Designing a nanobody against a bacterial TusA family sulfurtransferase

The target, a sulfurtransferase TusA family protein: MKFVKDIKADDTLDLVCRMCPLHLLEPGEKLACMKEGQVLEVLTDYDGALEDIPSWCEKCGQEFIGIEEDEDCYKLYIRKKKGNGDGKESVSG

The starting nanobody, numbered sequentially along its chain: QVQLVESGGGLVQAGGSLRLSCAASGITFSNYNMAWYRQDPGKQRALVARIYKVGVILYDDSVKGRFTISRDNAKNTVHLQMNSLKPEDTAVYYCNAVELIGSYHYWGQGTQVTVSS

Co-folded model of the target and the binder:
Amino acid sequence: MKFVKDIKADDTLDLVCRMCPLHLLEPGEKLACMKEGQVLEVLTDYDGALEDIPSWCEKCGQEFIGIEEDEDCYKLYIRKKKGNGDGKESVSG
Amino acid sequence: QVQLVESGGGLVQAGGSLRLSCAASGITFSNYNMAWYRQDPGKQRALVARIYKVGVILYDDSVKGRFTISRDNAKNTVHLQMNSLKPEDTAVYYCNAVELIGSYHYWGQGTQVTVSS
């Protein structure tokens, strides 16, 4: 995992102050509506996302670009990759 | 009451190694994200490496592959193993502790690292 700067995102998902497990469900739904090569910025104040989102990206075939620490939150950047287009696989529960 | 005390700095020739240590007191160490920052004259402190309480580690690109951050929660210490040192690594290095993102940052007094060619 690496720090990044000046990443231009095509969309932003704000998960600050959200209950845990939504940080994995909503990125998939957001990416399903995006085109290959577009970048999603995920905002979160949950330290667990630093492990969970990169792991999710690896399992689902998305590219995890990196993290930027802002004053009050983390910014995690994901690039949508070809072939796993809808990202709407259900999570039970 | 919070204290972060750095040690292990000094003068070393290019290509050499140093191991920085930071001993923490006055905090519940396992609840803190620990980091090393560096400061060049006239500049703001810059993040070198952070080790999060959840076990995630981040490095600045300039040190990746050469530096290794580690922590020992039993001893309340964080370390920076600095290998393959270059003259541009010369700076004052600071230990940093923060509980949650956006929280108050605690700082040590700093330790000088000088790398000669």
């Amino acid at each position: 995992m690496k720090f990044v700067k000046d990443i231009k995102a095509d969309d932003t998902l704000d998960l600050v102050c959200r209950m845990c497990p939504l940080h994995l469900l909503e990125p998939g739904e957001k990416l399903a509506c995006m085109k290959e090569g577009q970048v999603l910025e995920v905002l979160t104040d949950y330290d667990g996302a630093l492990e969970d989102i990169p792991s999710w990206c690896e399992k689902c075939g998305q590219e995890f670009i990196g993290i930027e620490e802002d004053e009050d939150c983390y910014k995690l950047y994901i690039r949508k990759k070809k072939g796993n287009g809808d990202g709407k696989e259900s999570v039970s529960g | 009451q919070v204290q972060l005390v750095e040690s292990g700095g000094g003068l070393v020739q290019a290509g050499g190694s140093l191991r920085l240590s930071c001993a923490a007191s006055g905090i519940t160490f396992s609840n803190y994200n620990m980091a090393w920052y560096r400061q060049d004259p006239g500049k703001q402190r810059a993040l070198v490496a952070r080790i999060y309480k959840v076990g995630v580690i981040l490095y600045d690109d300039s040190v990746k592959g050469r530096f290794t951050i580690s922590r020992d929660n039993a001893k309340n210490t964080v370390h920076l193993q600095m290998n393959s040192l270059k003259p541009e690594d010369t700076a004052v290095y600071y230990c940093n502790a923060v509980e949650l993102i956006g929280s108050y940052h605690y700082w040590g007094q700093g330790t000088q690292v000088t790398v000669s060619s």

All structures and binding outcomes here are computed predictions, and none comes from an assay.

1. Changing the nanobody's isoleucine 101 to leucine, in CDR3, is predicted to destabilize the complex. In the reference, the best design so far, Ile101 rests against the target's Asp45, Glu69, Asp72, Cys73 and Tyr74. Leucine has the same atoms but branches farther from the backbone, and the mutant has no reliable pose, so shape probably matters here.

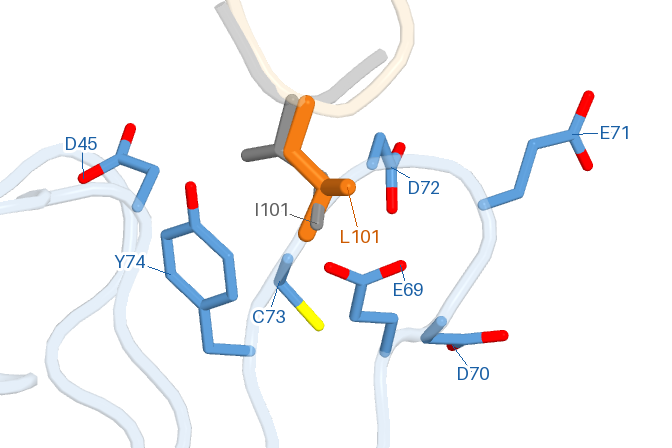
Isoleucine 101 to leucine, with the old side chain in gray, the new one in orange, and target Asp45 and Glu69 through Tyr74 in blue. These views use one predicted model apiece and draw its polar contacts as dashes; the discussion ignores those that don't recur across predictions.

2. With isoleucine 101 changed to tyrosine, predicted binding is weaker. No convincing placement emerges for the nanobody. The broad aromatic ring may be a poor match for the spot that isoleucine fills beside the target's Cys73 and Tyr74.

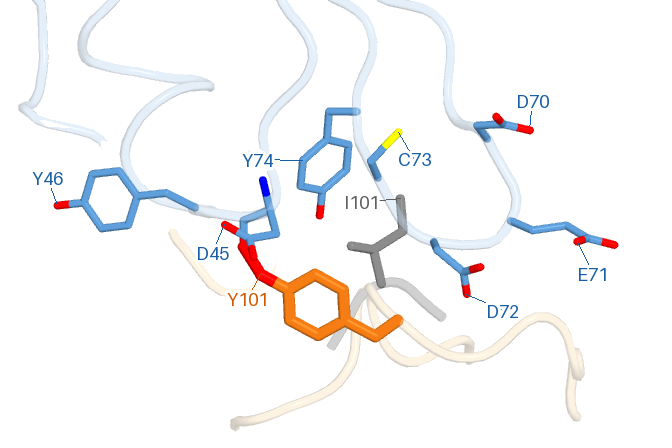
Isoleucine 101 to tyrosine, with target Asp45, Tyr46 and Asp70 through Tyr74.

3. Changing isoleucine 101 to lysine is computed to be unfavorable. A positive charge might seem to suit the target's Asp45, Glu69 and Asp72, but the pose becomes uncertain. A flexible, charged chain may be no substitute for compact nonpolar packing.

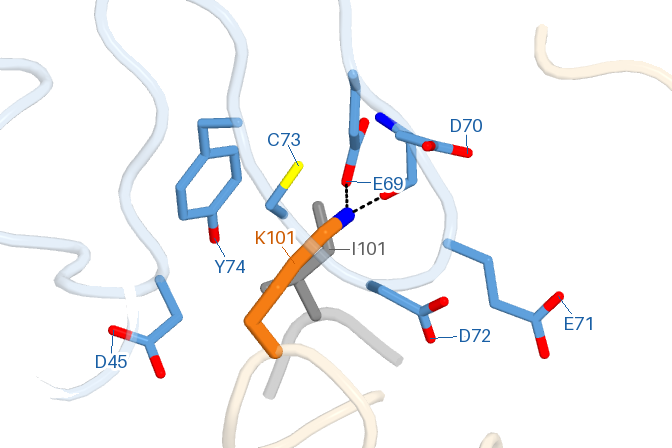
Isoleucine 101 to lysine, with target Asp45 and Glu69 through Tyr74.

4. In CDR2, arginine 50 to proline comes out behind in the prediction. Arg50 lies against the target's Glu69 and forms a salt bridge with it. Proline removes the charge and constrains the backbone, and either could explain why this mutant has no dependable pose.

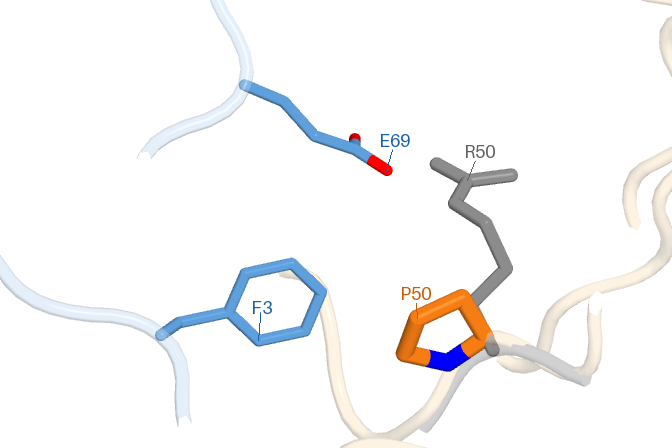
Arginine 50 to proline, overlaid on the reference pose, with target Phe3 and Glu69.

5. The mutant with isoleucine 101 changed to threonine is expected to be a weaker binder. Threonine branches close to the backbone as isoleucine does, but it is smaller and polar, and the pose is again unresolved. Branching alone seems insufficient.

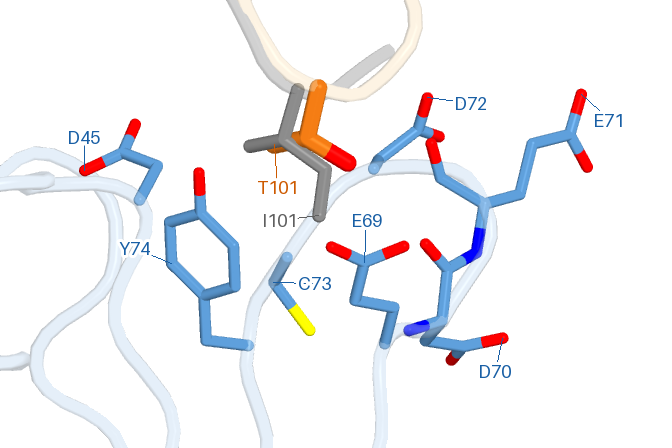
Isoleucine 101 to threonine, overlaid on the reference pose, with target Asp45 and Glu69 through Tyr74.

6. Next door in CDR3, leucine 100 to arginine is predicted to stabilize the complex. Leu100 makes no consistent contact with the target, while arginine just grazes its Asp47. So faint a touch explains little, though a positive charge may suit this acidic surface. This mutant becomes the reference.

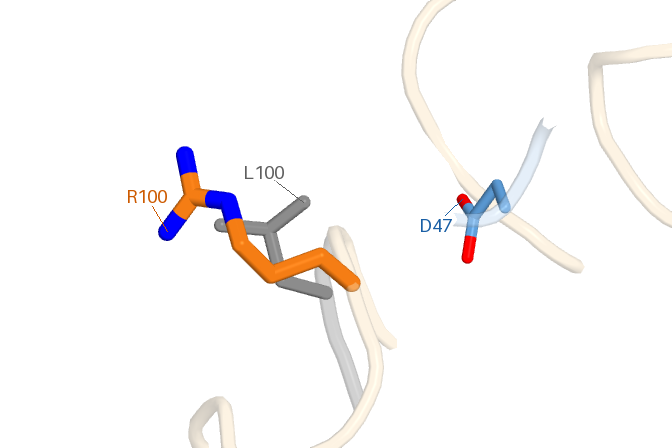
Leucine 100 to arginine, with target Asp47.

7. Changing tyrosine 52 to asparagine, in CDR2, makes predicted binding much weaker. Tyr52 presses against the target's Leu50 and Tyr74 and hydrogen bonds to Glu69. Asparagine probably lacks both the surface and the reach for these jobs, and no credible pose remains.

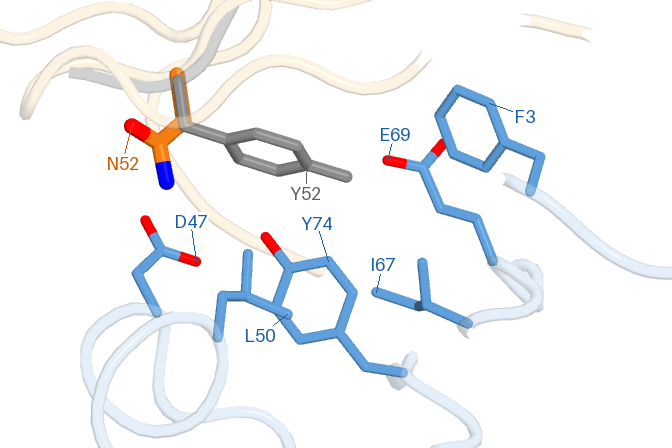
Tyrosine 52 to asparagine, overlaid on the reference pose, with target residues including Leu50, Glu69 and Tyr74.

8. Together, asparagine 33 to arginine in CDR1, plus lysine 53 to histidine and valine 54 to histidine in CDR2, are computed to be highly unfavorable. In the reference, Asn33 hydrogen bonds to the target's Asp47, Lys53 forms a salt bridge with it, and Val54 leans on Glu51. The mutant cannot be placed with confidence. Mostly neutral histidine would be a poor partner for Asp47, but the blame cannot be pinned on one change.

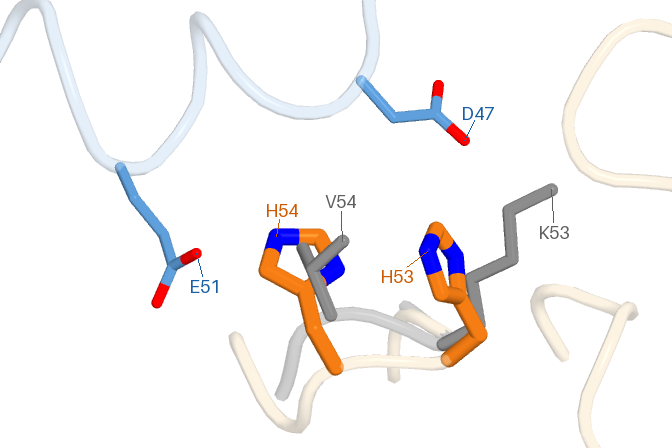
Lysine 53 to histidine and valine 54 to histidine, overlaid on the reference pose, with target Asp47 and Glu51.

9. With leucine 58 changed to valine, in CDR2, the nanobody is expected to be a stronger binder. Valine keeps leucine's contacts with the target's Met1, Lys2, Phe3 and Ile67, and the nanobody's Tyr59 gains a backbone hydrogen bond to Met1. The shorter side chain may let the two backbones draw closer. Val58 joins Arg100 in the reference.

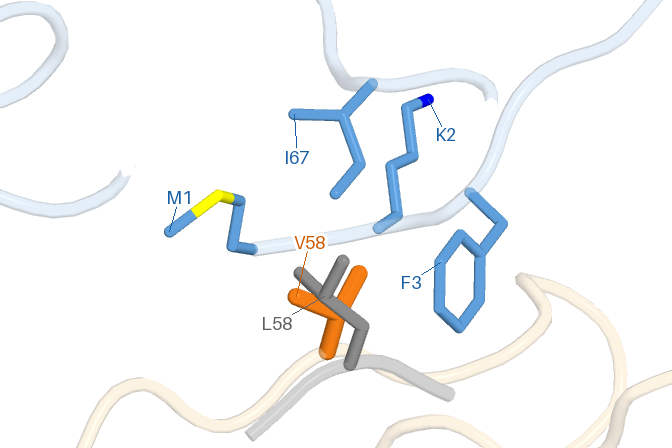
Leucine 58 to valine, with target Met1, Lys2, Phe3 and Ile67.

10. Changing tyrosine 59 to tryptophan, also in CDR2, comes out behind in the prediction. Both residues hydrogen bond through their backbone to the target's Met1 and Phe3. The nanobody's Ile57 gains a backbone bond to Met1, but its Arg50 loses contact with Phe3. The larger ring may shift the fit at a net cost.

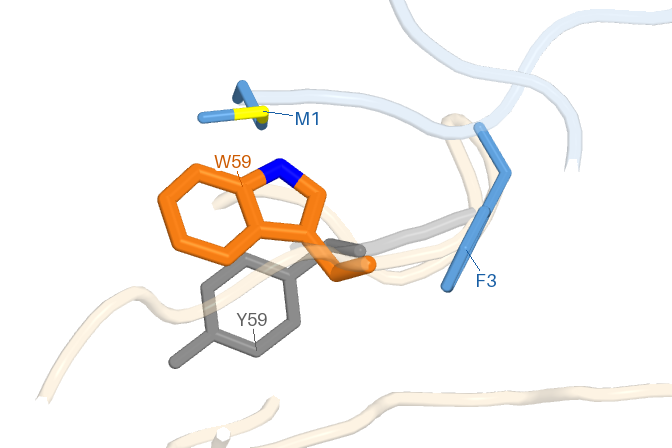
Tyrosine 59 to tryptophan, with target Met1 and Phe3.

11. Changing isoleucine 101 to glutamate is predicted to destabilize the complex severely. No trustworthy pose is found. The new negative charge would sit among the target's Asp45, Glu69 and Asp72, so repulsion likely adds to the loss of nonpolar packing.

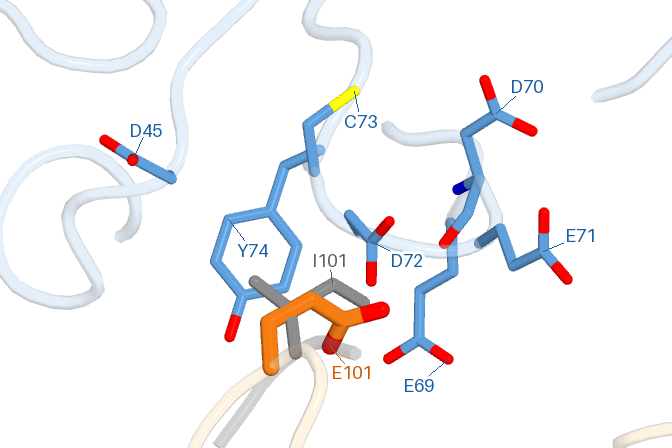
Isoleucine 101 to glutamate, with target Asp45 and Glu69 through Tyr74.

12. For tyrosine 59 to aspartate, predicted binding is weaker. The backbone bonds from this position to the target's Met1 and Phe3 give way to glancing contact with Met1, Lys2 and Phe3, although the nanobody's Ile57 picks up a bond to Met1. Aspartate tends to disfavor extended strands, which may loosen the pairing.

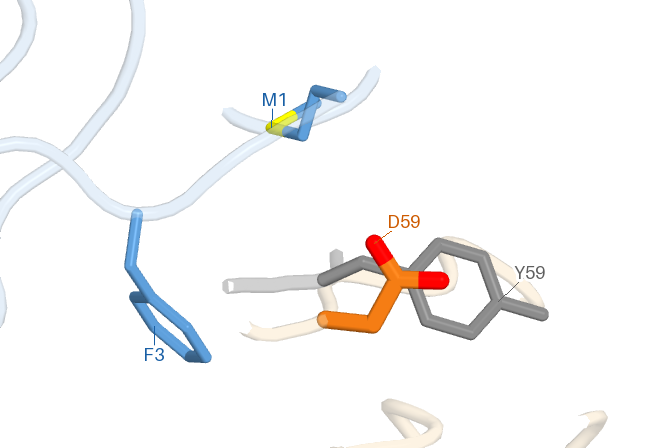
Tyrosine 59 to aspartate, with target Met1 and Phe3.

13. Changing isoleucine 101 to alanine is computed to be unfavorable. Alanine still touches the target's Cys73 and Tyr74 but no longer reaches Asp45, Glu69 or Asp72. A new contact between the nanobody's Val54 and the target's Asp47 apparently cannot make up for the underfilled site.

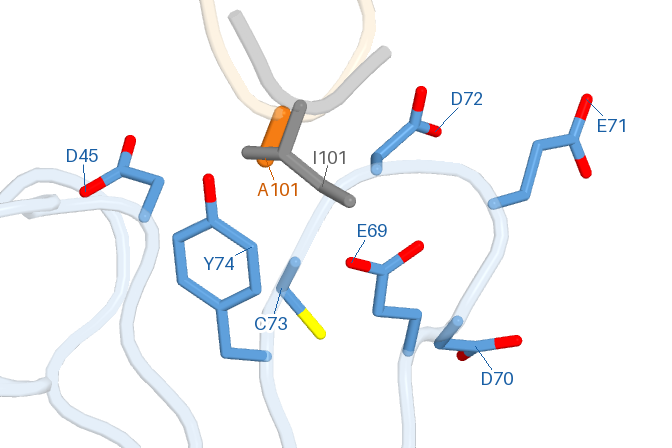
Isoleucine 101 to alanine, with target Asp45 and Glu69 through Tyr74.

14. A mutant combining isoleucine 57 to threonine and tyrosine 59 to tryptophan in CDR2 with valine 98 to arginine in CDR3 is expected to be a weaker binder. Thr57 turns a marginal contact with the target's Met1 into a backbone hydrogen bond, and Trp59 keeps the bonds to Met1 and Phe3. Arg98 reaches the backbone of the target's Glu71, where valine had no lasting contact. However, the nanobody's Arg50 loses the target's Phe3, and Val58 loses Lys2. The lost packing may outweigh the new bonds.

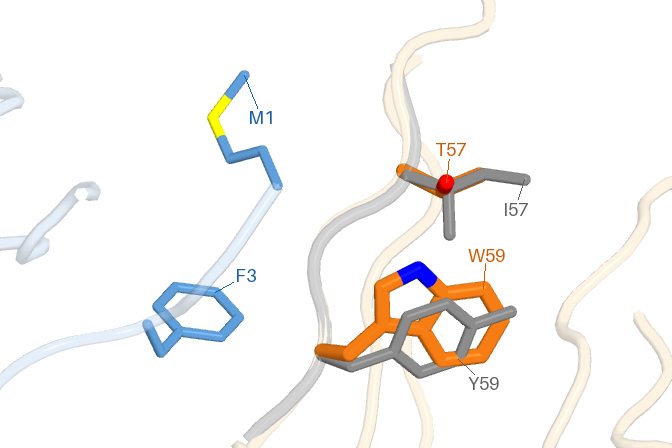
Isoleucine 57 to threonine and tyrosine 59 to tryptophan, with target Met1 and Phe3.

15. Changing tyrosine 52 to phenylalanine, valine 56 to alanine and glycine 102 to threonine comes out far behind in the prediction, with no secure pose. In CDR2, phenylalanine lacks the hydroxyl for bonding to the target's Glu69, and alanine offers less surface than Val56 lays against Met1, Leu50 and Glu51. In CDR3, threonine could disturb Gly102's backbone bond to the target's Glu71. Any of these might be responsible.

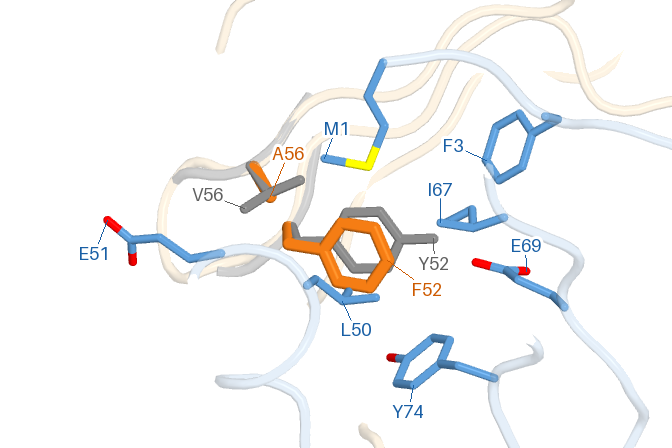
Tyrosine 52 to phenylalanine and valine 56 to alanine, overlaid on the reference pose, with target residues including Met1, Leu50, Glu51 and Glu69.

16. Isoleucine 101 to lysine, now in the reference carrying Val58 and Arg100, makes predicted binding much weaker. This time there is a pose: lysine keeps isoleucine's contacts, forms a salt bridge with the target's Glu69, and hydrogen bonds to the backbone at Asp70 and Glu71. Elsewhere, the nanobody's Arg50 loses the target's Phe3, Val56 loses Glu51, and Tyr59 loses its bond to Met1. Accommodating lysine may pull CDR2 out of position, and burying its charge may also be costly.

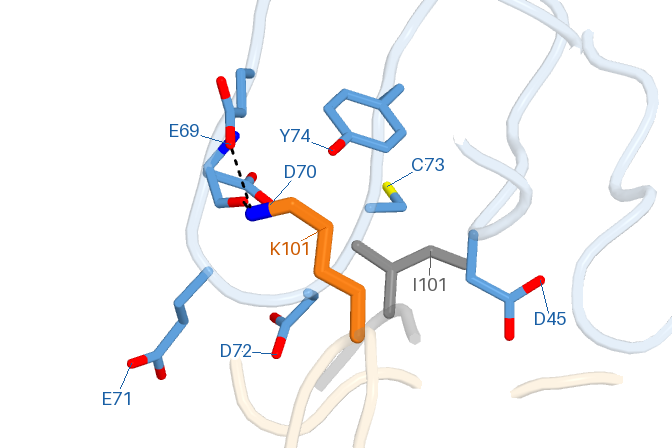
Isoleucine 101 to lysine, with the reference nanobody overlaid on the new pose beside target Asp45 and Glu69 through Tyr74.

17. Together, isoleucine 57 to threonine, valine 58 to alanine and tyrosine 59 to tryptophan are predicted to stabilize the complex. Thr57 bonds to the backbone of the target's Met1, and Trp59 now packs against Met1 while keeping its backbone bonds. Ala58 holds on to Met1 and Phe3 but gives up Lys2 and Ile67. Elsewhere, the nanobody's Asn33 gains a hydrogen bond to the target's Tyr74, Val54 meets Asp47, and Val56 leaves Leu50. Since Trp59 fared worse in mutants 10 and 14, alanine may be what lets this stretch settle, though it is never tested alone. All three changes are kept.

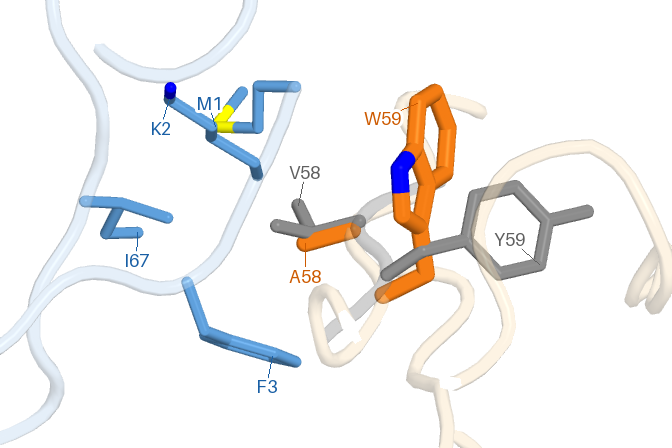
Valine 58 to alanine and tyrosine 59 to tryptophan, with target Met1, Lys2, Phe3 and Ile67.

Mutant 17 is the best design overall. It differs from the start at Thr57, Ala58, Trp59 and Arg100, has a confidently modelled interface, and is expected to be a much stronger binder.

Its sequence: QVQLVESGGGLVQAGGSLRLSCAASGITFSNYNMAWYRQDPGKQRALVARIYKVGVTAWDDSVKGRFTISRDNAKNTVHLQMNSLKPEDTAVYYCNAVERIGSYHYWGQGTQVTVSS

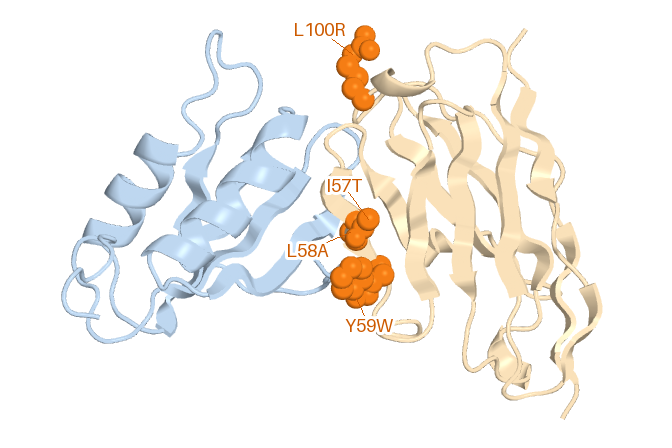
The final complex, with the target in pale blue, the nanobody in pale orange and the changed side chains as orange spheres.

For this target, the predictions favor isoleucine at nanobody position 101, against the target's Cys73, Tyr74 and their acidic neighbors. They favor keeping Tyr52, whose ring meets the target's Leu50 and Tyr74 and whose hydroxyl can bond to Glu69. Positive side chains suit the acidic surface at particular spots: Arg50 at the target's Glu69, and Lys53 and Arg100 near its Asp47. The nanobody's Val54, Val56 and Gly102 also contribute contacts, but like Asn33 and Lys53 they are only changed in combination, so their individual worth is uncertain.

Along the target's Met1 and Phe3, the predictions favor backbone pairing with nanobody residues 57 and 59, a small nonpolar side chain at 58, and an aromatic one at 59, with tryptophan ahead only alongside Thr57 and Ala58. They disfavor every tested replacement of Ile101, proline at 50, asparagine at 52, aspartate at 59, and new polar bonds that come at the expense of CDR2's fit.